The target is a bacterial protein containing a DUF4242 domain. The site on it combines a helical surface, which includes aromatic and aliphatic side chains, with a neighbouring acidic loop. The binder is a nanobody whose binding loops are called CDR1, CDR2 and CDR3. All structures and binding effects described here are computed, and none has been measured.

Target sequence: MPHFIAIHKFHNDAARKTYCSDNGEPISQKEWAEFANTTKENVKCRQEFVGDDIAFCHWEADSKEAVLGWIEELGVNEFISTELHEQWRFSSFYKQSDELRAYKEFD

Starting nanobody: EVQLVESGGGVVQPGGSLRLSCAASGFRFSLAEMYWYRQAAGIERELIASIDYSGRTNYVDSVKGRFTISRDNSENTMYLQMNSLRAEDTGLYYCAARAYGVGGRAYDYWGQGTLVTVSS

Numbering runs sequentially along each chain, without an antibody scheme. In the starting model, CDR1 and CDR2 meet the helical surface around target Phe35, while CDR3 extends along the target loop from Asp22 to Ile27. Each step modifies the best design so far, called the template.

We begin with Arg28Phe in CDR1, which underperforms in silico. The arginine only grazes target Glu73, Leu74 and Gly75, and the phenylalanine variant cannot be placed reliably on the target. Such a light original contact does little to explain the loss, and Arg28 stays.

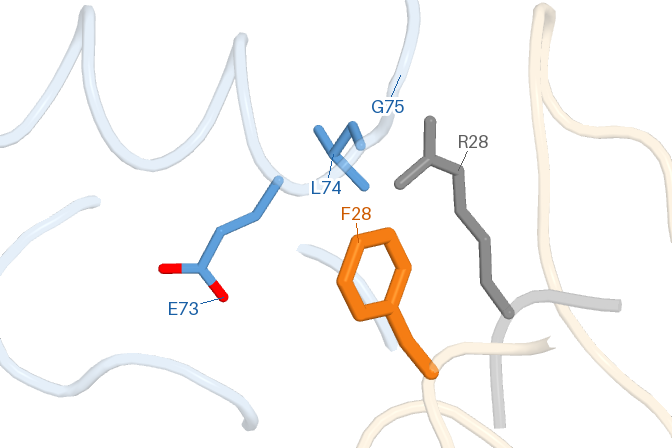
Arg28Phe, with the old side chain in gray, the new one in orange, and target Glu73, Leu74 and Gly75 in blue. Dashes in these pictures mark polar contacts in a single prediction; only those that persist from model to model count as bonds in the text.

Ala106Gln, in CDR3, is predicted to impair binding. The alanine forms a backbone-to-backbone hydrogen bond with target Glu25, whereas the variant has no dependable pose. Glutamine has the same backbone groups, so the difficulty may be fitting a larger side chain where the chains run so close. The template is unchanged.

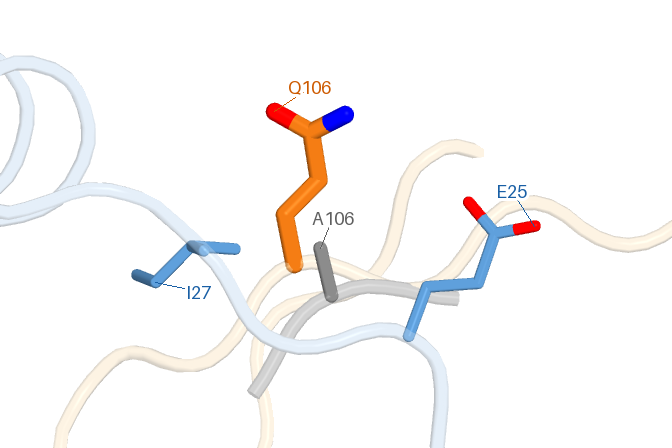
Ala106Gln beside target Glu25 and Ile27.

The next step combines Arg28Ser, Tyr53Ser and Arg105Asn, one in each CDR, and is predicted to be roughly neutral. Ser28 makes no lasting contact. Ser53 trades the tyrosine's packing against target Phe35 and Thr39 for a hydrogen bond to Thr39. Asn105 retains the arginine's bond to the target Ser21 backbone, loses the one to Tyr19 and adds one to Asp22, while binder Tyr107 gains a bond to the target Asn23 backbone. New polar contacts may offset lost packing, but the substitutions are not adopted.

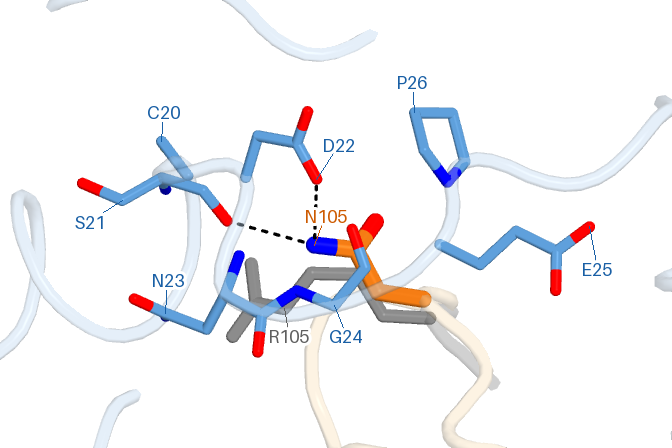
Arg105Asn along the target stretch from Cys20 to Pro26.

Leu31Val with Tyr100Glu is predicted to be deleterious and is dropped. In CDR1, Leu31 rests against target Phe35 and Trp70. In CDR3, Tyr100 lies across target Ile27, Glu31 and Phe35 and hydrogen-bonds to Glu31. The variant's placement is uncertain, plausibly because it loses nonpolar surface, brings a negative charge toward Glu31, or both.

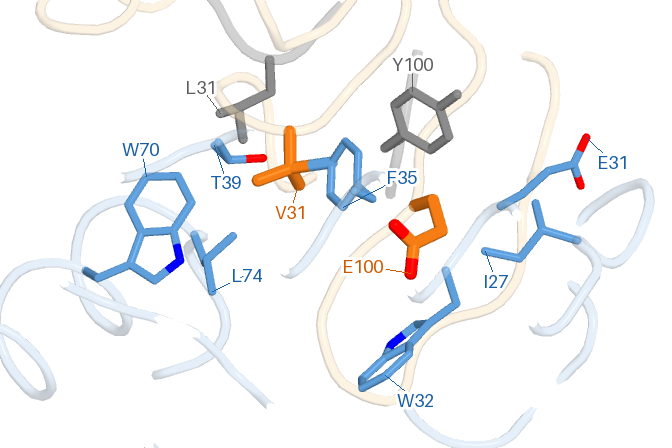
Leu31Val and Tyr100Glu among target Ile27, Glu31, Phe35 and Trp70.

Pairing Arg28Lys with Gly103Thr also underperforms in silico, leaving the template as it is. Arg28 sits at the edge of the interface, and Gly103 in CDR3 just brushes target Tyr19. No reliable complex emerges even though lysine preserves the charge, and these sparse contacts do not reveal which substitution is responsible.

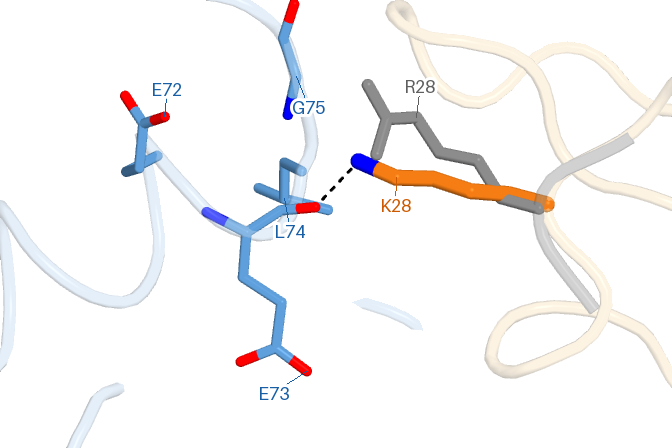
Arg28Lys near target Glu72, Glu73, Leu74 and Gly75.

Val102Thr, Gly104Lys and Arg105Lys, all in CDR3, are together predicted to impair binding. Val102 nestles against target Tyr19, Gly75, Val76 and Phe79, Gly104 skims Ile27 and Trp32, and Arg105 hydrogen-bonds to the target backbone at Tyr19 and Ser21. The variant finds no convincing pose and is discarded. A hydroxyl in a nonpolar patch, added bulk at the glycine or the loss of arginine's hydrogen-bonding geometry could each contribute.

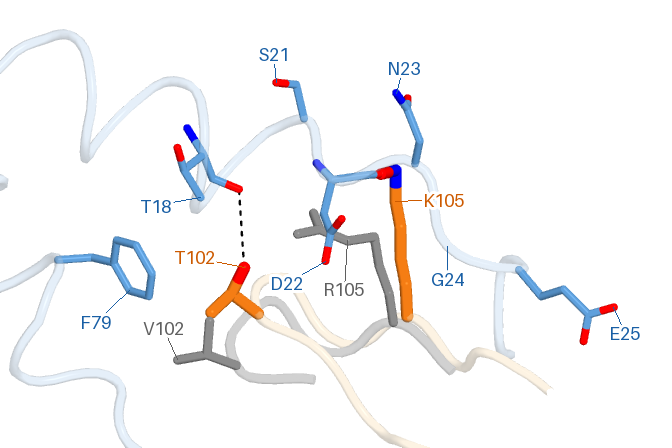
Arg105Lys and Val102Thr with target Thr18, Ser21 to Glu25, and Phe79.

Ala106Asn is predicted to be deleterious, so alanine remains. The modelled complex is too uncertain to show whether the backbone bond to target Glu25 survives. Asparagine is shorter than glutamine yet also falls behind, which suggests that this position prefers something small.

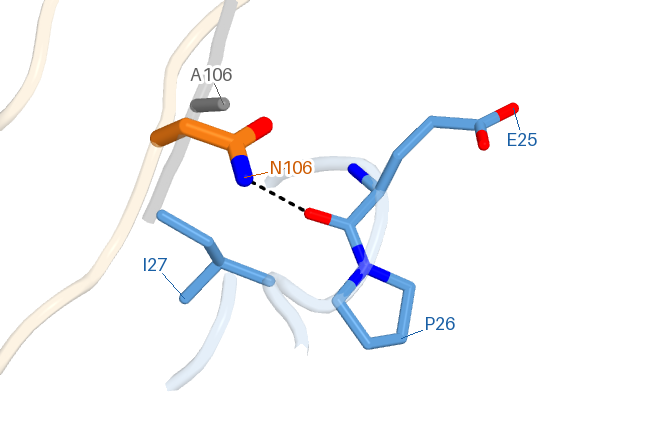
Ala106Asn beside target Glu25, Pro26 and Ile27.

The combination of Tyr53Val and Tyr100Ala underperforms the template in silico and is set aside. Both tyrosines lean on target Phe35, one from CDR2 and the other from CDR3, and the variant has no well-defined pose. The smaller residues probably cover less of the helix, and alanine cannot reproduce the hydroxyl that Tyr100 offers near target Glu31.

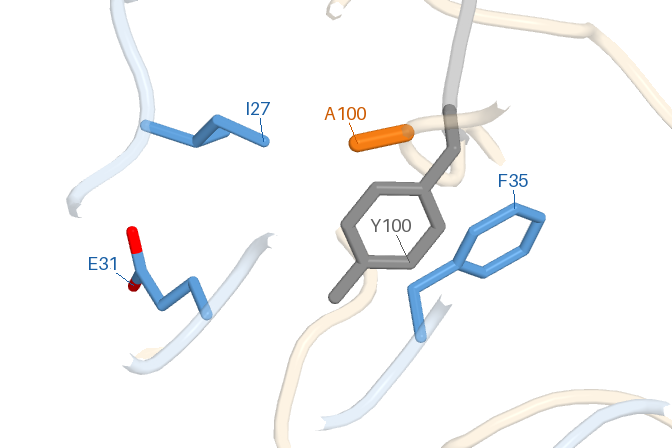
Tyr100Ala with target Ile27, Glu31 and Phe35.

At the same positions, Tyr53Glu and Tyr100Trp are predicted to impair binding, and both tyrosines stay. With no trustworthy model of the new contacts, the cause is open. Glutamate may be a poor partner for the target's Phe35 ring, and tryptophan may not fit where tyrosine both packs and hydrogen-bonds.

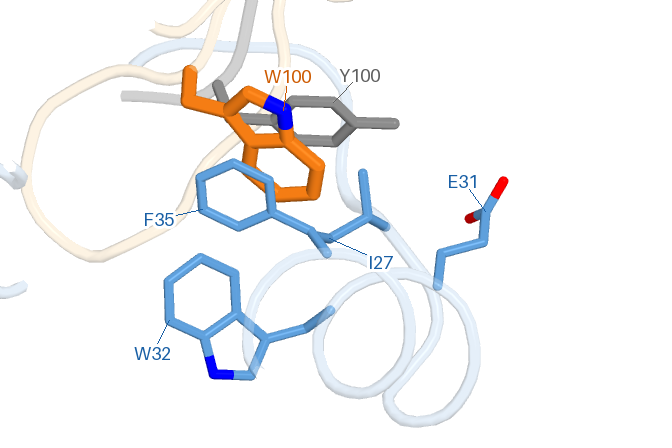
Tyr100Trp with target Ile27, Glu31, Trp32 and Phe35.

A step carrying Arg56Gln, Val102Phe and Ala106Gln underperforms in silico and is not kept. It alters the CDR2 arginine that hydrogen-bonds to target Thr38, enlarges the residue against target Phe79, and adds bulk beside target Glu25. The variant cannot be positioned with confidence. Since Ala106Gln is unfavorable alone, this says little about the other two substitutions.

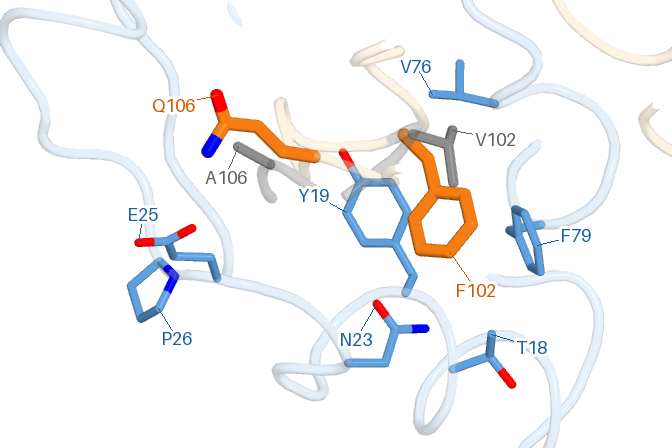
Val102Phe and Ala106Gln with target Tyr19, Glu25, Pro26, Val76 and Phe79.

Asp108Asn, in CDR3, is predicted to improve binding by a wide margin. The aspartate holds a negative charge close to the negative charge of target Glu25. Asparagine is nearly the same size, but its neutral amide can donate a hydrogen bond, and it forms one with Glu25. Elsewhere, binder Tyr107 gains packing against target Asp22, and binder Val102 loses touch with target Val76. Turning a repulsion into an attraction is the likely source of the gain, and this variant becomes the template.

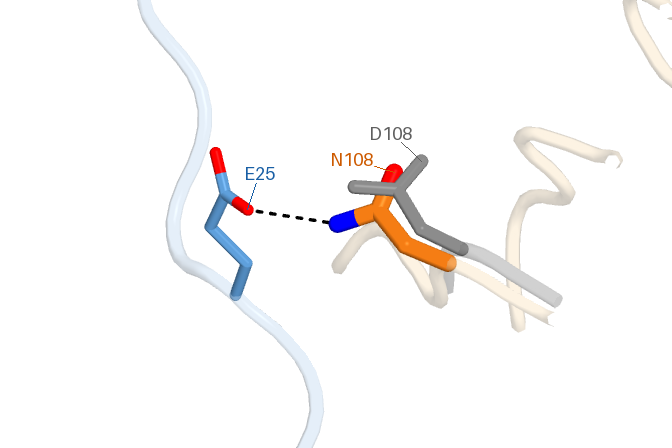
Asp108Asn beside target Glu25.

Arg28Thr with Ala106Glu is predicted to be strongly deleterious and is rejected. In the current template, Arg28 hydrogen-bonds to the backbone of target Glu73, and Ala106 still pairs with the backbone of target Glu25. The variant yields no credible pose. Threonine may be too short to reach, while glutamate would bring both bulk and negative charge to an acidic region.

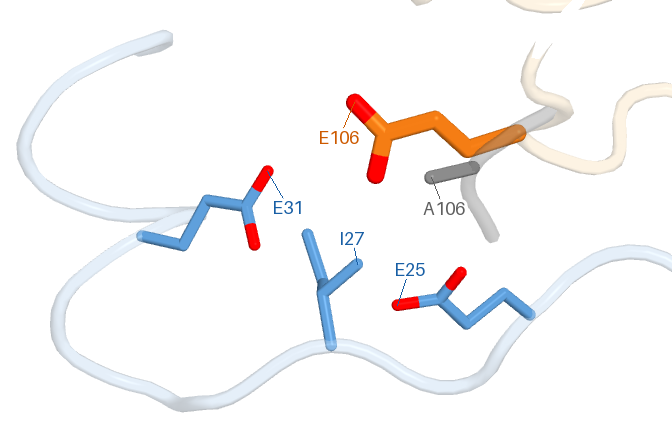
Ala106Glu, with the variant laid onto the earlier design's pose, near target Glu25, Ile27 and Glu31.

Gly101Thr and Val102Pro, neighbours in CDR3, together outperform the template in silico. Where glycine hardly reaches target Asp22, threonine packs against it and forms a hydrogen bond. Proline preserves the valine's contacts with target Gly75 and Phe79. Binder Arg105 gains a bond to the target Cys20 backbone, although binder Tyr107 lets go of Asp22. The benefit may come from the threonine's contacts, a stiffer loop or both, and the pair is carried forward.

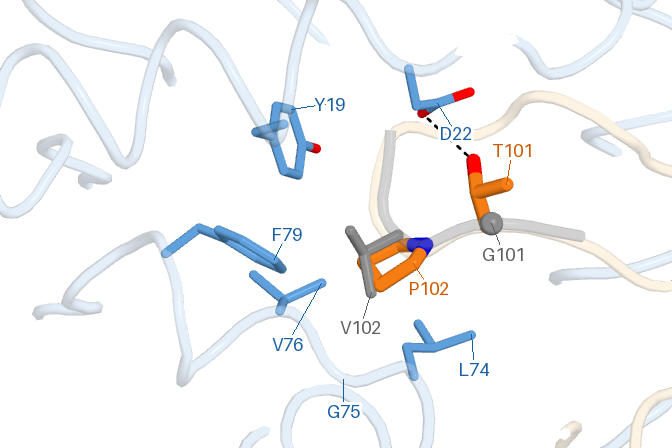
Val102Pro and Gly101Thr with target Tyr19, Asp22, Gly75 and Phe79.

Tyr53Trp, Arg56Tyr and Arg105Ser are jointly predicted to impair binding, so the template holds. Trp53 keeps the packing on target Phe35 and Thr39 and hydrogen-bonds to Thr38 and Thr39. However, Tyr56 offers no stable replacement for the salt bridge that Arg56 now makes with target Glu34. Ser105 touches only target Gly24, where arginine also reaches Cys20, Asp22 and Glu25. Removing two positive side chains from an acidic surface probably costs more than the tryptophan returns.

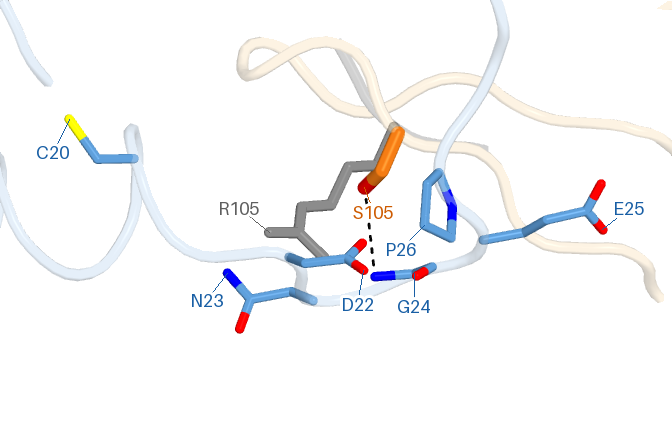
Arg105Ser with target Cys20 and Asp22 to Pro26.

Asp52Ala, Tyr53Pro and Gly103Ser are predicted to be beneficial as a group, and all three enter the template. In CDR2, position 52 has no persistent target contact before or after, and Pro53 packs against target Phe35 and Thr39 as the tyrosine does. In CDR3, Ser103 turns the glycine's glancing approach into packing on target Tyr19 and Asp22, with a hydrogen bond to Asp22. Binder Tyr107 regains its bond to Asp22, while binder residues 53, 54 and 105 lose bonds to the target backbone. Closer engagement of Asp22, a more rigid CDR2 and one less negative charge are all possible reasons.

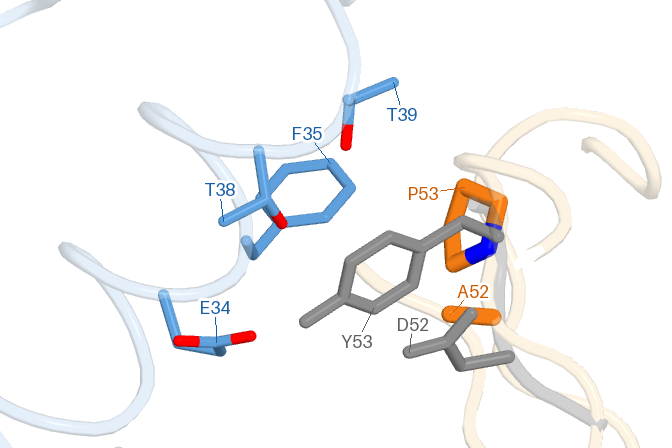
Tyr53Pro and Asp52Ala with target Glu34, Phe35, Thr38 and Thr39.

Ser103Arg underperforms badly in silico, and the serine stays. Arginine still packs against target Tyr19 and Asp22 and even forms a salt bridge with Asp22. Meanwhile, binder Thr101 loses its packing on that aspartate, and binder Tyr107 loses its bond to the target Asn23 backbone. The long side chain may disturb its neighbours, though the contacts only partly explain so large a drop.

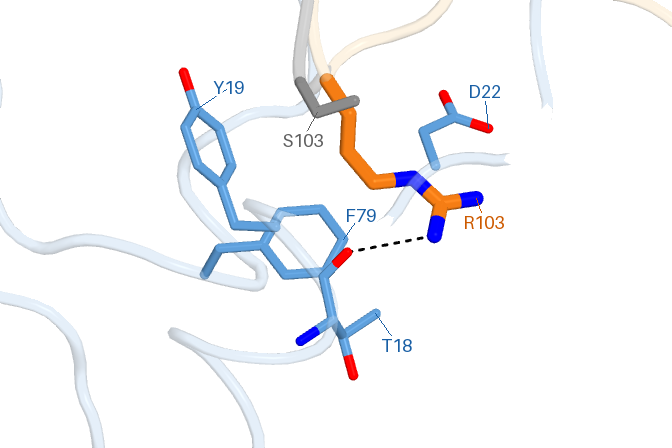
Ser103Arg with target Thr18, Tyr19, Asp22 and Phe79.

The best design overall carries Asp52Ala, Tyr53Pro, Gly101Thr, Val102Pro, Gly103Ser and Asp108Asn. It far outperforms the starting nanobody in silico, and its interface is predicted with moderate confidence.

Final nanobody: EVQLVESGGGVVQPGGSLRLSCAASGFRFSLAEMYWYRQAAGIERELIASIAPSGRTNYVDSVKGRFTISRDNSENTMYLQMNSLRAEDTGLYYCAARAYTPSGRAYNYWGQGTLVTVSS

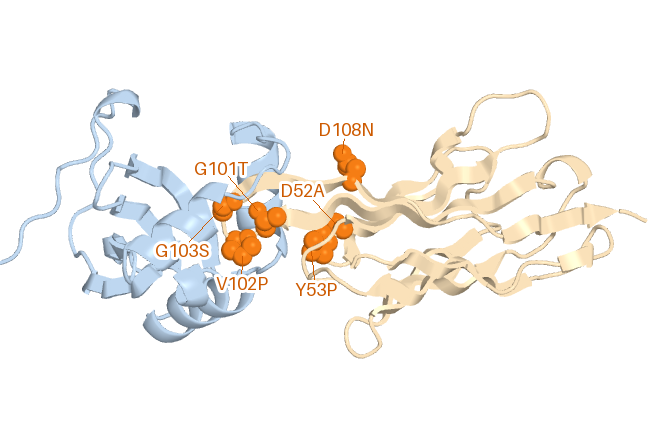
The whole final complex, with the target in pale blue, the binder in pale orange, and side chains that differ from the start as orange spheres.

Against this target, the predictions favor a binder that complements the acidic residues. The clearest case is a neutral hydrogen-bond donor at binder position 108, facing target Glu25. Arginines also suit the site: binder Arg98 forms salt bridges with target Glu25 and Glu31, Arg56 pairs with target Glu34, and Arg105 lies along the acidic loop. Around target Asp22, the favored arrangement uses small hydroxyl side chains at binder positions 101 and 103, supported by Tyr107.

On the helical surface, the models favor nonpolar packing. Binder Leu31, Pro53 and Tyr100 gather around target Phe35, and binder Pro102 covers target Gly75 and Phe79, although neither proline is tested alone. The predictions argue against acidic side chains near target Glu25 and Glu31, larger replacements for binder Ala106, and phenylalanine in place of binder Arg28. They also disfavor arginine at position 103, so even on this acidic surface a positive charge is expected to help only where it fits.